The target is a CENP-V/GFA domain-containing protein from Pseudomonadota, and the sequence used may be just one domain of it. The site spans several strands and their neighbouring loops, mixing hydrophobic side chains with polar and charged ones.

Target sequence: MTLEATCCCKQISITLSDKPEMNSVCNCTNCKQRTGSAFGISTYFKTNAVLEKSGETKIYKFWHKEQDHEQNRHFCTQCGTTLYWTISTMPNLIGVAGGCFSASEIVEPTHTLNNSNKCQWISFPSNWQVQE

Starting design, a 94-residue minibinder: GVKVKAKLIPKKDKKGREYYELQVEVEADGKTETFELRLGDFFGGLEFSVSSDNKVRLRADDAVVESQLKNLNNPKEVAKQVKEAVLKLLSKFQ

Predicted starting complex, target first:
């Protein structure tokens, strides 16, 4: 099974050979600001599942004060989409923006994170695991 | 005092997606409390231990969570503390 995520202008892409290790909706302020949305979808894969990275990215180095780690966020130099990132304390994983997969390839999240910071007007499926 | 057992059980959901379920049993003051928590495939490598001085330690990849267990005669409070440590490890994926 092969999955592909692309930025808005399609100049950058990432192709993965396997299913994600973890797929969550995150309600933290950091994920909201990364996406400009009411939540982010963080889809994590093993680094050895990456088949190809295409196009030119720049890196925003982000220090996550609360989690005490560094993220290297790769964004498109043409359209600005943050497509994937790495976390210093999880060197064998790569995070991919779940909304950047095609509609037929978007994997349903299994749980939410930081639910106490969820926008009041959003409801997620009741069968998802909730983490505050 | 307190005994904590943890198992990672491989499972599949209705859609055939593989995951792990963390099953925790806490025995304290002659009473037993249990809980289950769904984890992703990555947590098949989760390291879980409780030290002789009742410190719970969780590790996934290079990420570590440690927490001192308190209220050791109350199995519900101990179980809550273990669950909170697991959830803190999950928050590292933010």
């Amino acid at each position: 099974m092969t999955l592909e995520a692309t930025c808005c202008c399609k100049q950058i892409s990432i192709t993965l050979s396997d299913k994600p290790e973890m797929n969550s909706v995150c309600n933290c302020t950091n994920c909201k600001q990364r996406t400009g949305s009411a939540f982010g979808i963080s889809t994590y894969f093993k680094t050895n599942a990456v088949l190809e990275k295409s196009g030119e990215t720049k890196i925003y180095k982000f220090w996550h004060k609360e989690q005490d780690h560094e993220q290297n966020r790769h964004f498109c130099t043409q359209c600005g989409t943050t497509l994937y990132w790495t976390i210093s304390t999880m060197p064998n994983l790569i995070g991919v923006a779940g909304g950047c997969f095609s509609a037929s390839e978007i994997v349903e999240p299994t749980h939410t994170l930081n639910n106490s910071n969820k926008c009041q007007w959003i409801s997620f499926p009741s069968n998802w695991q909730v983490q505050e | 005092g307190v005994k904590v057992k943890a198992k990672l059980i491989p499972k599949k959901d209705k859609k055939g997606r593989e995951y792990y379920e963390l099953q925790v049993e806490v025995e304290a003051d002659g009473k037993t409390e249990t809980f289950e928590l769904r984890l992703g495939d990555f947590f098949g490598g989760l390291e879980f231990s409780v030290s002789s001085d009742n410190k719970v330690r969780l590790r996934a990849d290079d990420a570590v969570v440690e927490s001192q267990l308190k209220n050791l005669n109350n199995p519900k409070e101990v179980a809550k503390q273990v669950k909170e440590a697991v959830l803190k490890l999950l928050s590292k994926f933010q």

All structures and effects on binding are computed, judged from a predicted interface rather than measured. Each trial makes one or more swaps in the binder and is compared with the current lead, initially the starting design.

## Trial 1: F42W

F42W is predicted to loosen the binder's grip. In the first helix, Phe42 rests against the target's Glu21 and Leu93, and its backbone hydrogen-bonds to Glu21. With tryptophan no reliable pose emerges, perhaps because the larger ring does not fit.

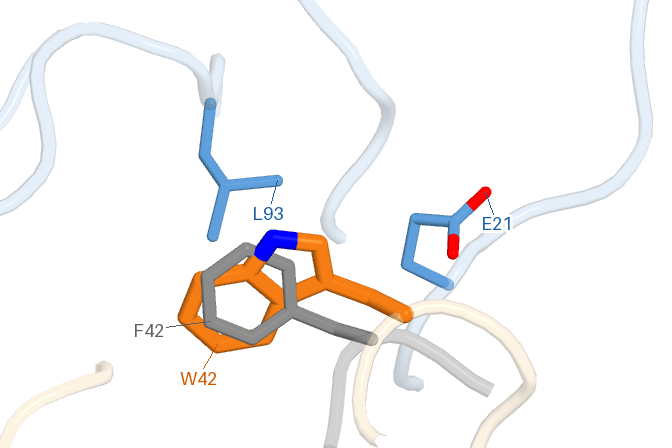
F42W beside target Glu21 and Leu93, with the old side chain gray, the new one orange and target residues blue. Each close-up shows one of several predicted models, with close polar atoms joined by dashes; the discussion ignores those that don't recur across predictions.

## Trial 2: D61Q

D61Q seems to enhance predicted affinity, and becomes the current lead. This loop residue still lies along target Met90, Pro91 and Asn92 and bonds to the Asn92 backbone, though it loses its other hydrogen bond to Asn92. Binder Leu39, Phe43 and Leu90 gain contact with target Met22, Glu21 and Leu113, respectively. A longer, neutral side chain may let the whole binder settle closer.

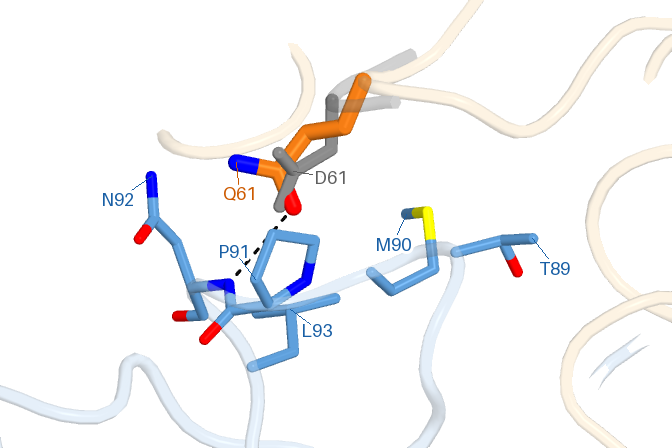
D61Q with target Met90, Pro91 and Asn92.

## Trial 3: E36Y and F42I

E36Y with F42I versus the current lead is a tie in predicted binding, so neither is kept. Strand position 36 only grazes target Gln129 either way. Ile42 preserves the phenylalanine's contacts with target Glu21, Lys46 and Leu93, suggesting that a ring is dispensable here.

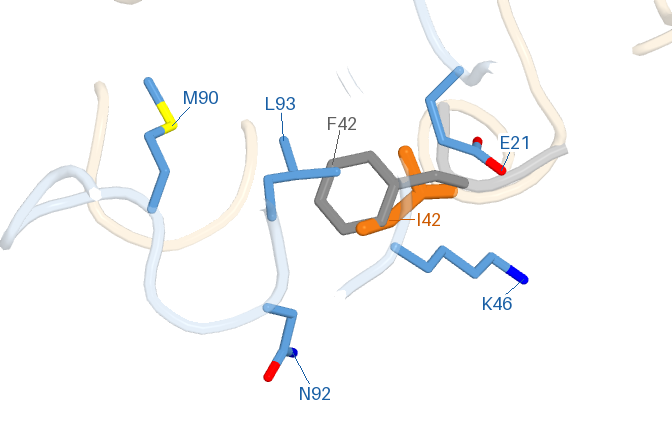
F42I with target Glu21, Lys46 and Leu93.

## Trial 4: F43H

Checked in silico, F43H looks like a major downgrade. Phe43, in the first helix, leans on target Glu21 and Met22, while the histidine variant has no dependable pose. A smaller, more polar ring probably covers the methionine poorly.

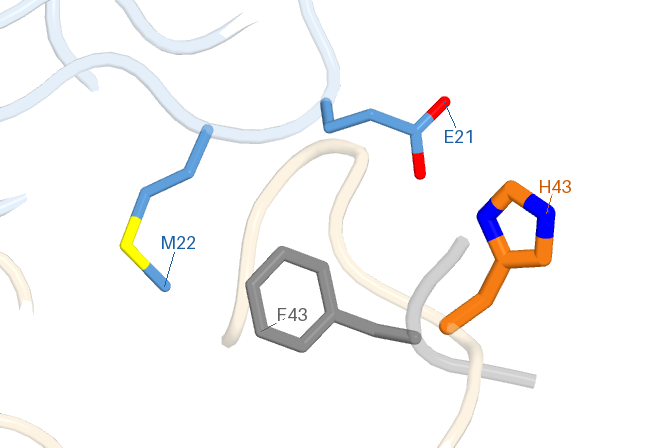
F43H with target Glu21 and Met22.

## Trial 5: L90Y

With L90Y, the modelled grip loosens sharply. Leu90, in the second helix, nestles among target Met22, His111 and Leu113. The variant cannot be placed with confidence, plausibly because tyrosine's rigid ring and hydroxyl overfill this spot.

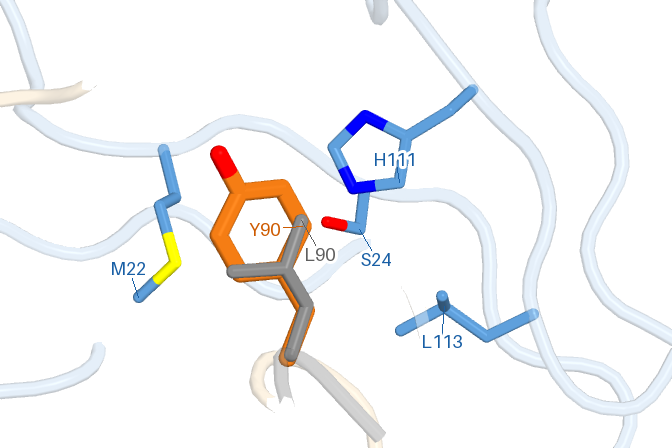
L90Y with target Met22, His111 and Leu113.

## Trial 6: L39W

L39W seems to diminish predicted affinity. Loop residue Leu39 touches target Met22, whereas tryptophan only brushes Glu21, and binder Leu87 also loses target Leu113. The extra bulk apparently costs hydrophobic contact.

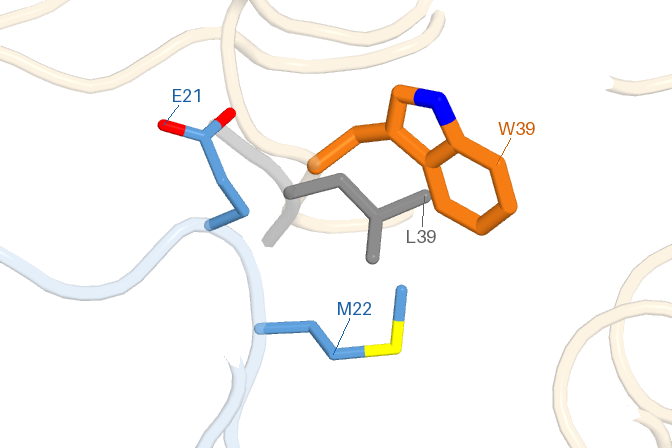
L39W with target Glu21 and Met22.

## Trial 7: F93W

F93W versus the current lead is a draw in computed binding, and the lead stays. At the end of the second helix, Phe93 sits among target Met22, Tyr44, Met90 and Leu93. Tryptophan trades Leu93 for Ile87 and keeps the backbone hydrogen bond to Tyr44, so this hydrophobic pocket appears accommodating.

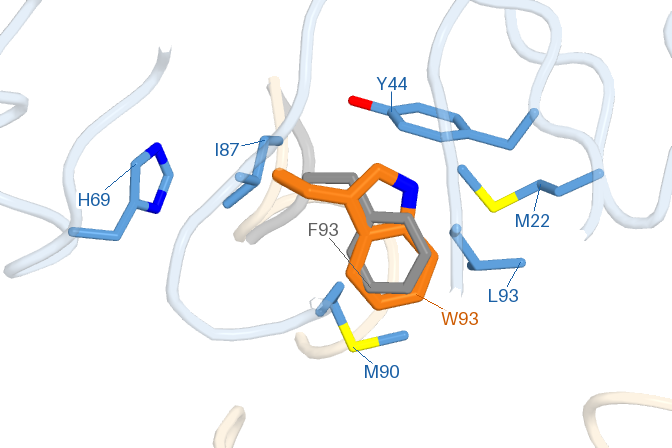
F93W with target Met22, Tyr44, Ile87, Met90 and Leu93.

## Trial 8: D62K

In silico, D62K looks like a severe downgrade. Loop residue Asp62 lies against target Thr89, their backbones joined by a hydrogen bond. Reversing the charge leaves no trustworthy pose, and the contacts do not explain why.

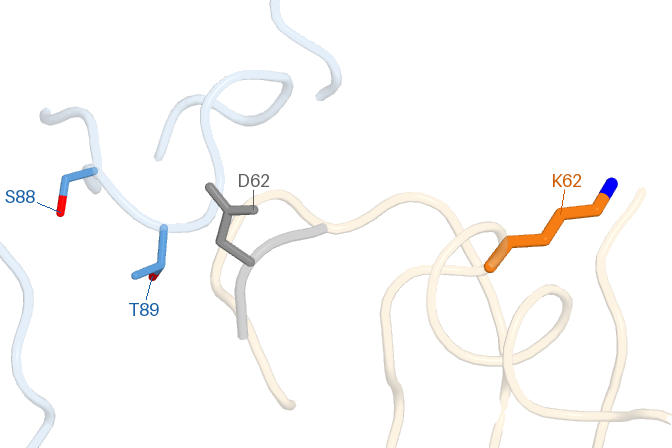
D62K near target Ser88 and Thr89, with the variant laid onto the earlier design's pose.

## Trial 9: G40Y

G40Y greatly weakens the predicted grip. Loop residue Gly40 forms a backbone-to-backbone hydrogen bond with target Glu21, and with tyrosine the binder's placement becomes uncertain. This close approach may need glycine's flexibility or its lack of a side chain.

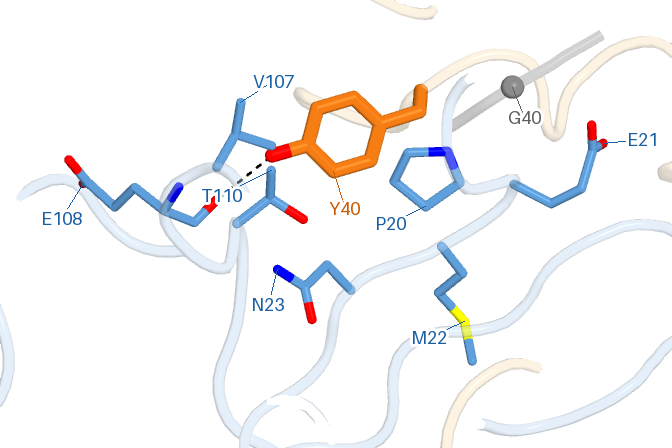
G40Y with target Pro20, Glu21, Met22 and Val107.

## Trial 10: A63L

A63L seems to raise computed affinity, and joins D61Q in the current lead. Strand residue Ala63 hardly reaches target Thr89 and Met90, but leucine settles against Met90, probably burying more hydrophobic surface. Binder Arg38 gains contact with target Val107, while binder Asp62 and Ser91 lose target Thr89 and Leu113, respectively.

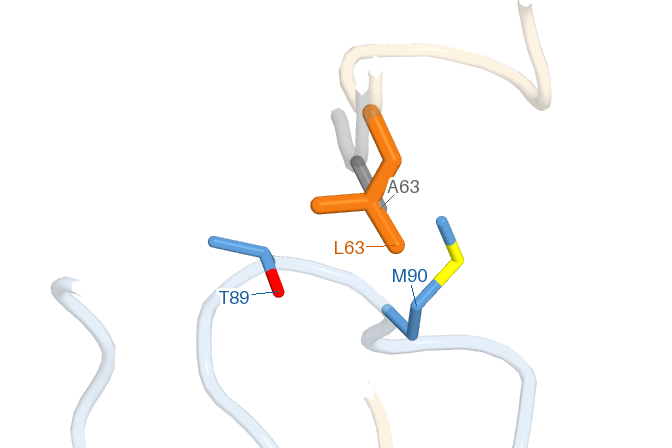
A63L with target Thr89 and Met90.

## Trial 11: D62K and F93M

Between D62K with F93M and the current lead, predicted binding favors the variant, and both swaps carry forward. Asp62 has no steady target contact by now; Lys62 restores the contact and backbone bond with target Thr89. Flexible Met93 keeps the phenylalanine's hold on target Met22, Tyr44, Ile87 and Met90, but not Leu93.

Binder Ala60 gains contact with target Met90, and binder Gln61 with Pro91 and the Asn92 backbone. Binder Arg17 loses a salt bridge to target Asp18, and binder Leu87 loses target Leu113. Neither swap can be credited alone. Since D62K fares badly in trial 8, its effect may depend on Leu63, Met93 or both.

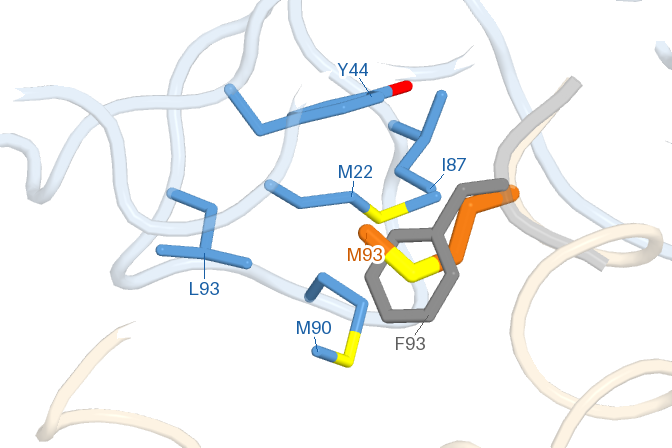
F93M with target Met22, Tyr44, Ile87, Met90 and Leu93.

## Trial 12: L63I

Checked in silico, L63I looks like a wash, so leucine stays. Isoleucine keeps this strand's contact with target Met90 and adds Thr89. Either branched hydrophobic side chain appears to serve.

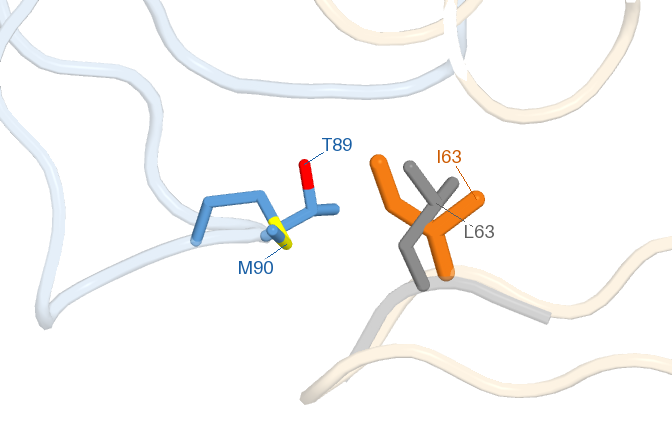
L63I with target Thr89 and Met90.

## Trial 13: K92F

The predicted grip of the K92F variant slackens considerably. Lys92, in the second helix, lies along target Gln67, and its backbone hydrogen-bonds to His69. Phenylalanine keeps the contact but loses the bond, and may be ill suited to this polar edge.

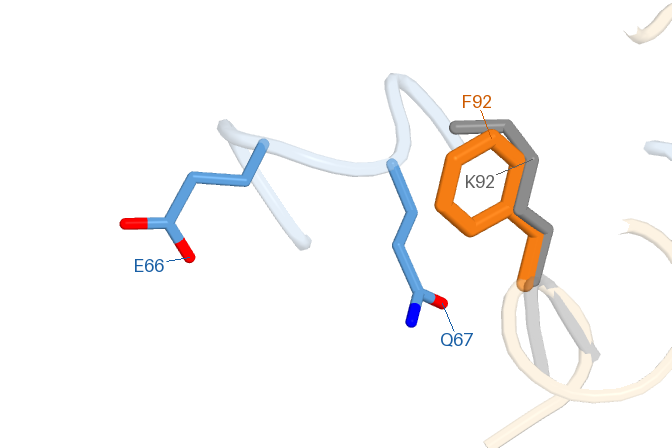
K92F with target Glu66 and Gln67.

## Trial 14: K83E

K83E seems to cut modelled affinity steeply. From the second helix, Lys83 rests on target Gln129 and hydrogen-bonds to it. Glutamate, shorter and unable to donate that bond, scarcely reaches it. New contacts from binder Phe43 to target Met90 and binder Leu63 to target Thr89 evidently do not compensate.

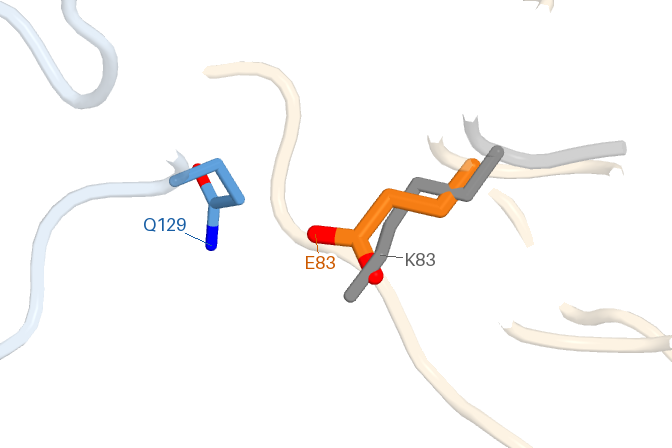
K83E with target Gln129.

## Trial 15: E36R and M93Q

E36R with M93Q versus the current lead goes to the lead by a wide predicted margin. Binder Glu36 only skims target Gln129, while Met93 fills the hydrophobic pocket around target Tyr44. The variant has no convincing pose. A polar amide in that pocket is a plausible cause, but the swaps are not tested separately.

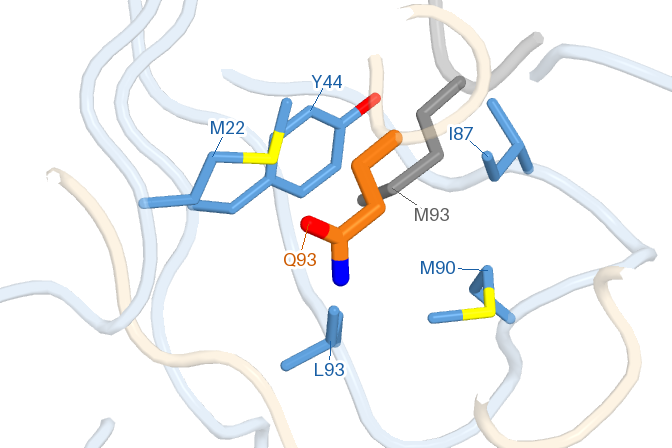
M93Q with target Met22, Tyr44, Ile87 and Met90, the variant laid onto the earlier design's pose.

## Trial 16: D41Y

Computationally, D41Y looks like a large step down. Asp41, in the first helix, forms a salt bridge with target Lys46 and a backbone hydrogen bond to Glu21, despite sitting near that residue's like charge. Tyrosine loses both bonds, which probably outweighs any relief from repulsion. Binder Lys83 also loses its packing with target Gln129, although binder Leu63 gains contact and a backbone bond with target Thr89.

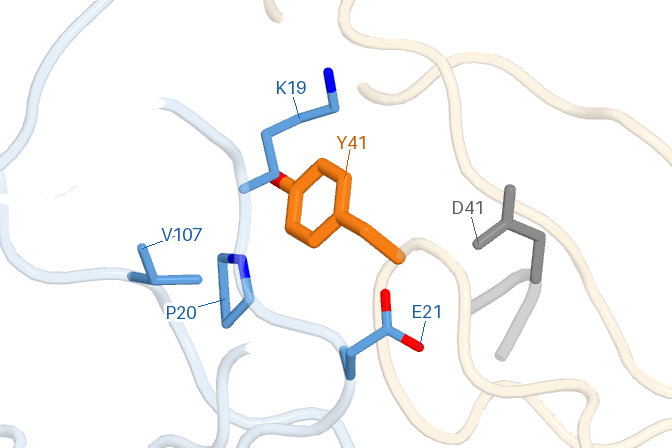
D41Y with target Lys19, Glu21 and Val107, the old binder laid onto the new pose.

## Trial 17: A60Y

With A60Y, the computed grip loosens markedly. Both alanine and tyrosine touch target Met90 from this strand position. Binder Phe42 gains target Asn92, but neighbouring Gln61 loses target Pro91 and Asn92, including its hydrogen bond. The ring probably props the loop away from the target.

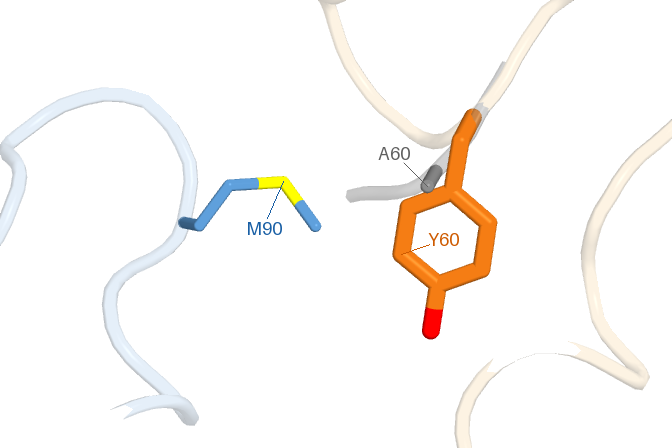
A60Y with target Met90.

## What the target wants

The best design comes from trial 11 and carries D61Q, D62K, A63L and F93M. It is predicted to bind far better than the start, with a confidently modelled interface.

Final sequence: GVKVKAKLIPKKDKKGREYYELQVEVEADGKTETFELRLGDFFGGLEFSVSSDNKVRLRAQKLVVESQLKNLNNPKEVAKQVKEAVLKLLSKMQ

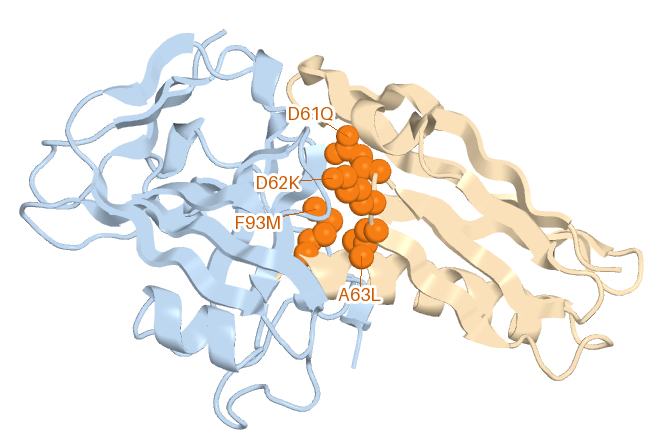
The final complex, with the target pale blue, the binder pale orange and side chains that differ from the start as orange spheres.

The predictions favor well-fitted hydrophobic cover over target Met22 and Met90. On the binder, that means leucine at 39 and 90, phenylalanine at 43, phenylalanine or perhaps isoleucine at 42, and leucine or isoleucine at 63. Position 93 accepts phenylalanine, tryptophan or, alongside Lys62, methionine in the pocket around target Tyr44.

Polar contacts frame this core. Binder Gly40 and Asp41 bond to target Glu21, Asp41 also pairs with target Lys46, and binder Lys83 and Lys92 bond to target Gln129 and His69, respectively. Glutamine is preferred to aspartate at 61, against the target's Met90–Asn92 loop, while lysine at 62 is favored only in context.

The predictions argue against tryptophan at 39 or 42, tyrosine at 40, 41, 60 or 90, histidine at 43, glutamate at 83, phenylalanine at 92 and, less certainly, glutamine at 93. Modest gains in reach fare better here than added aromatic bulk.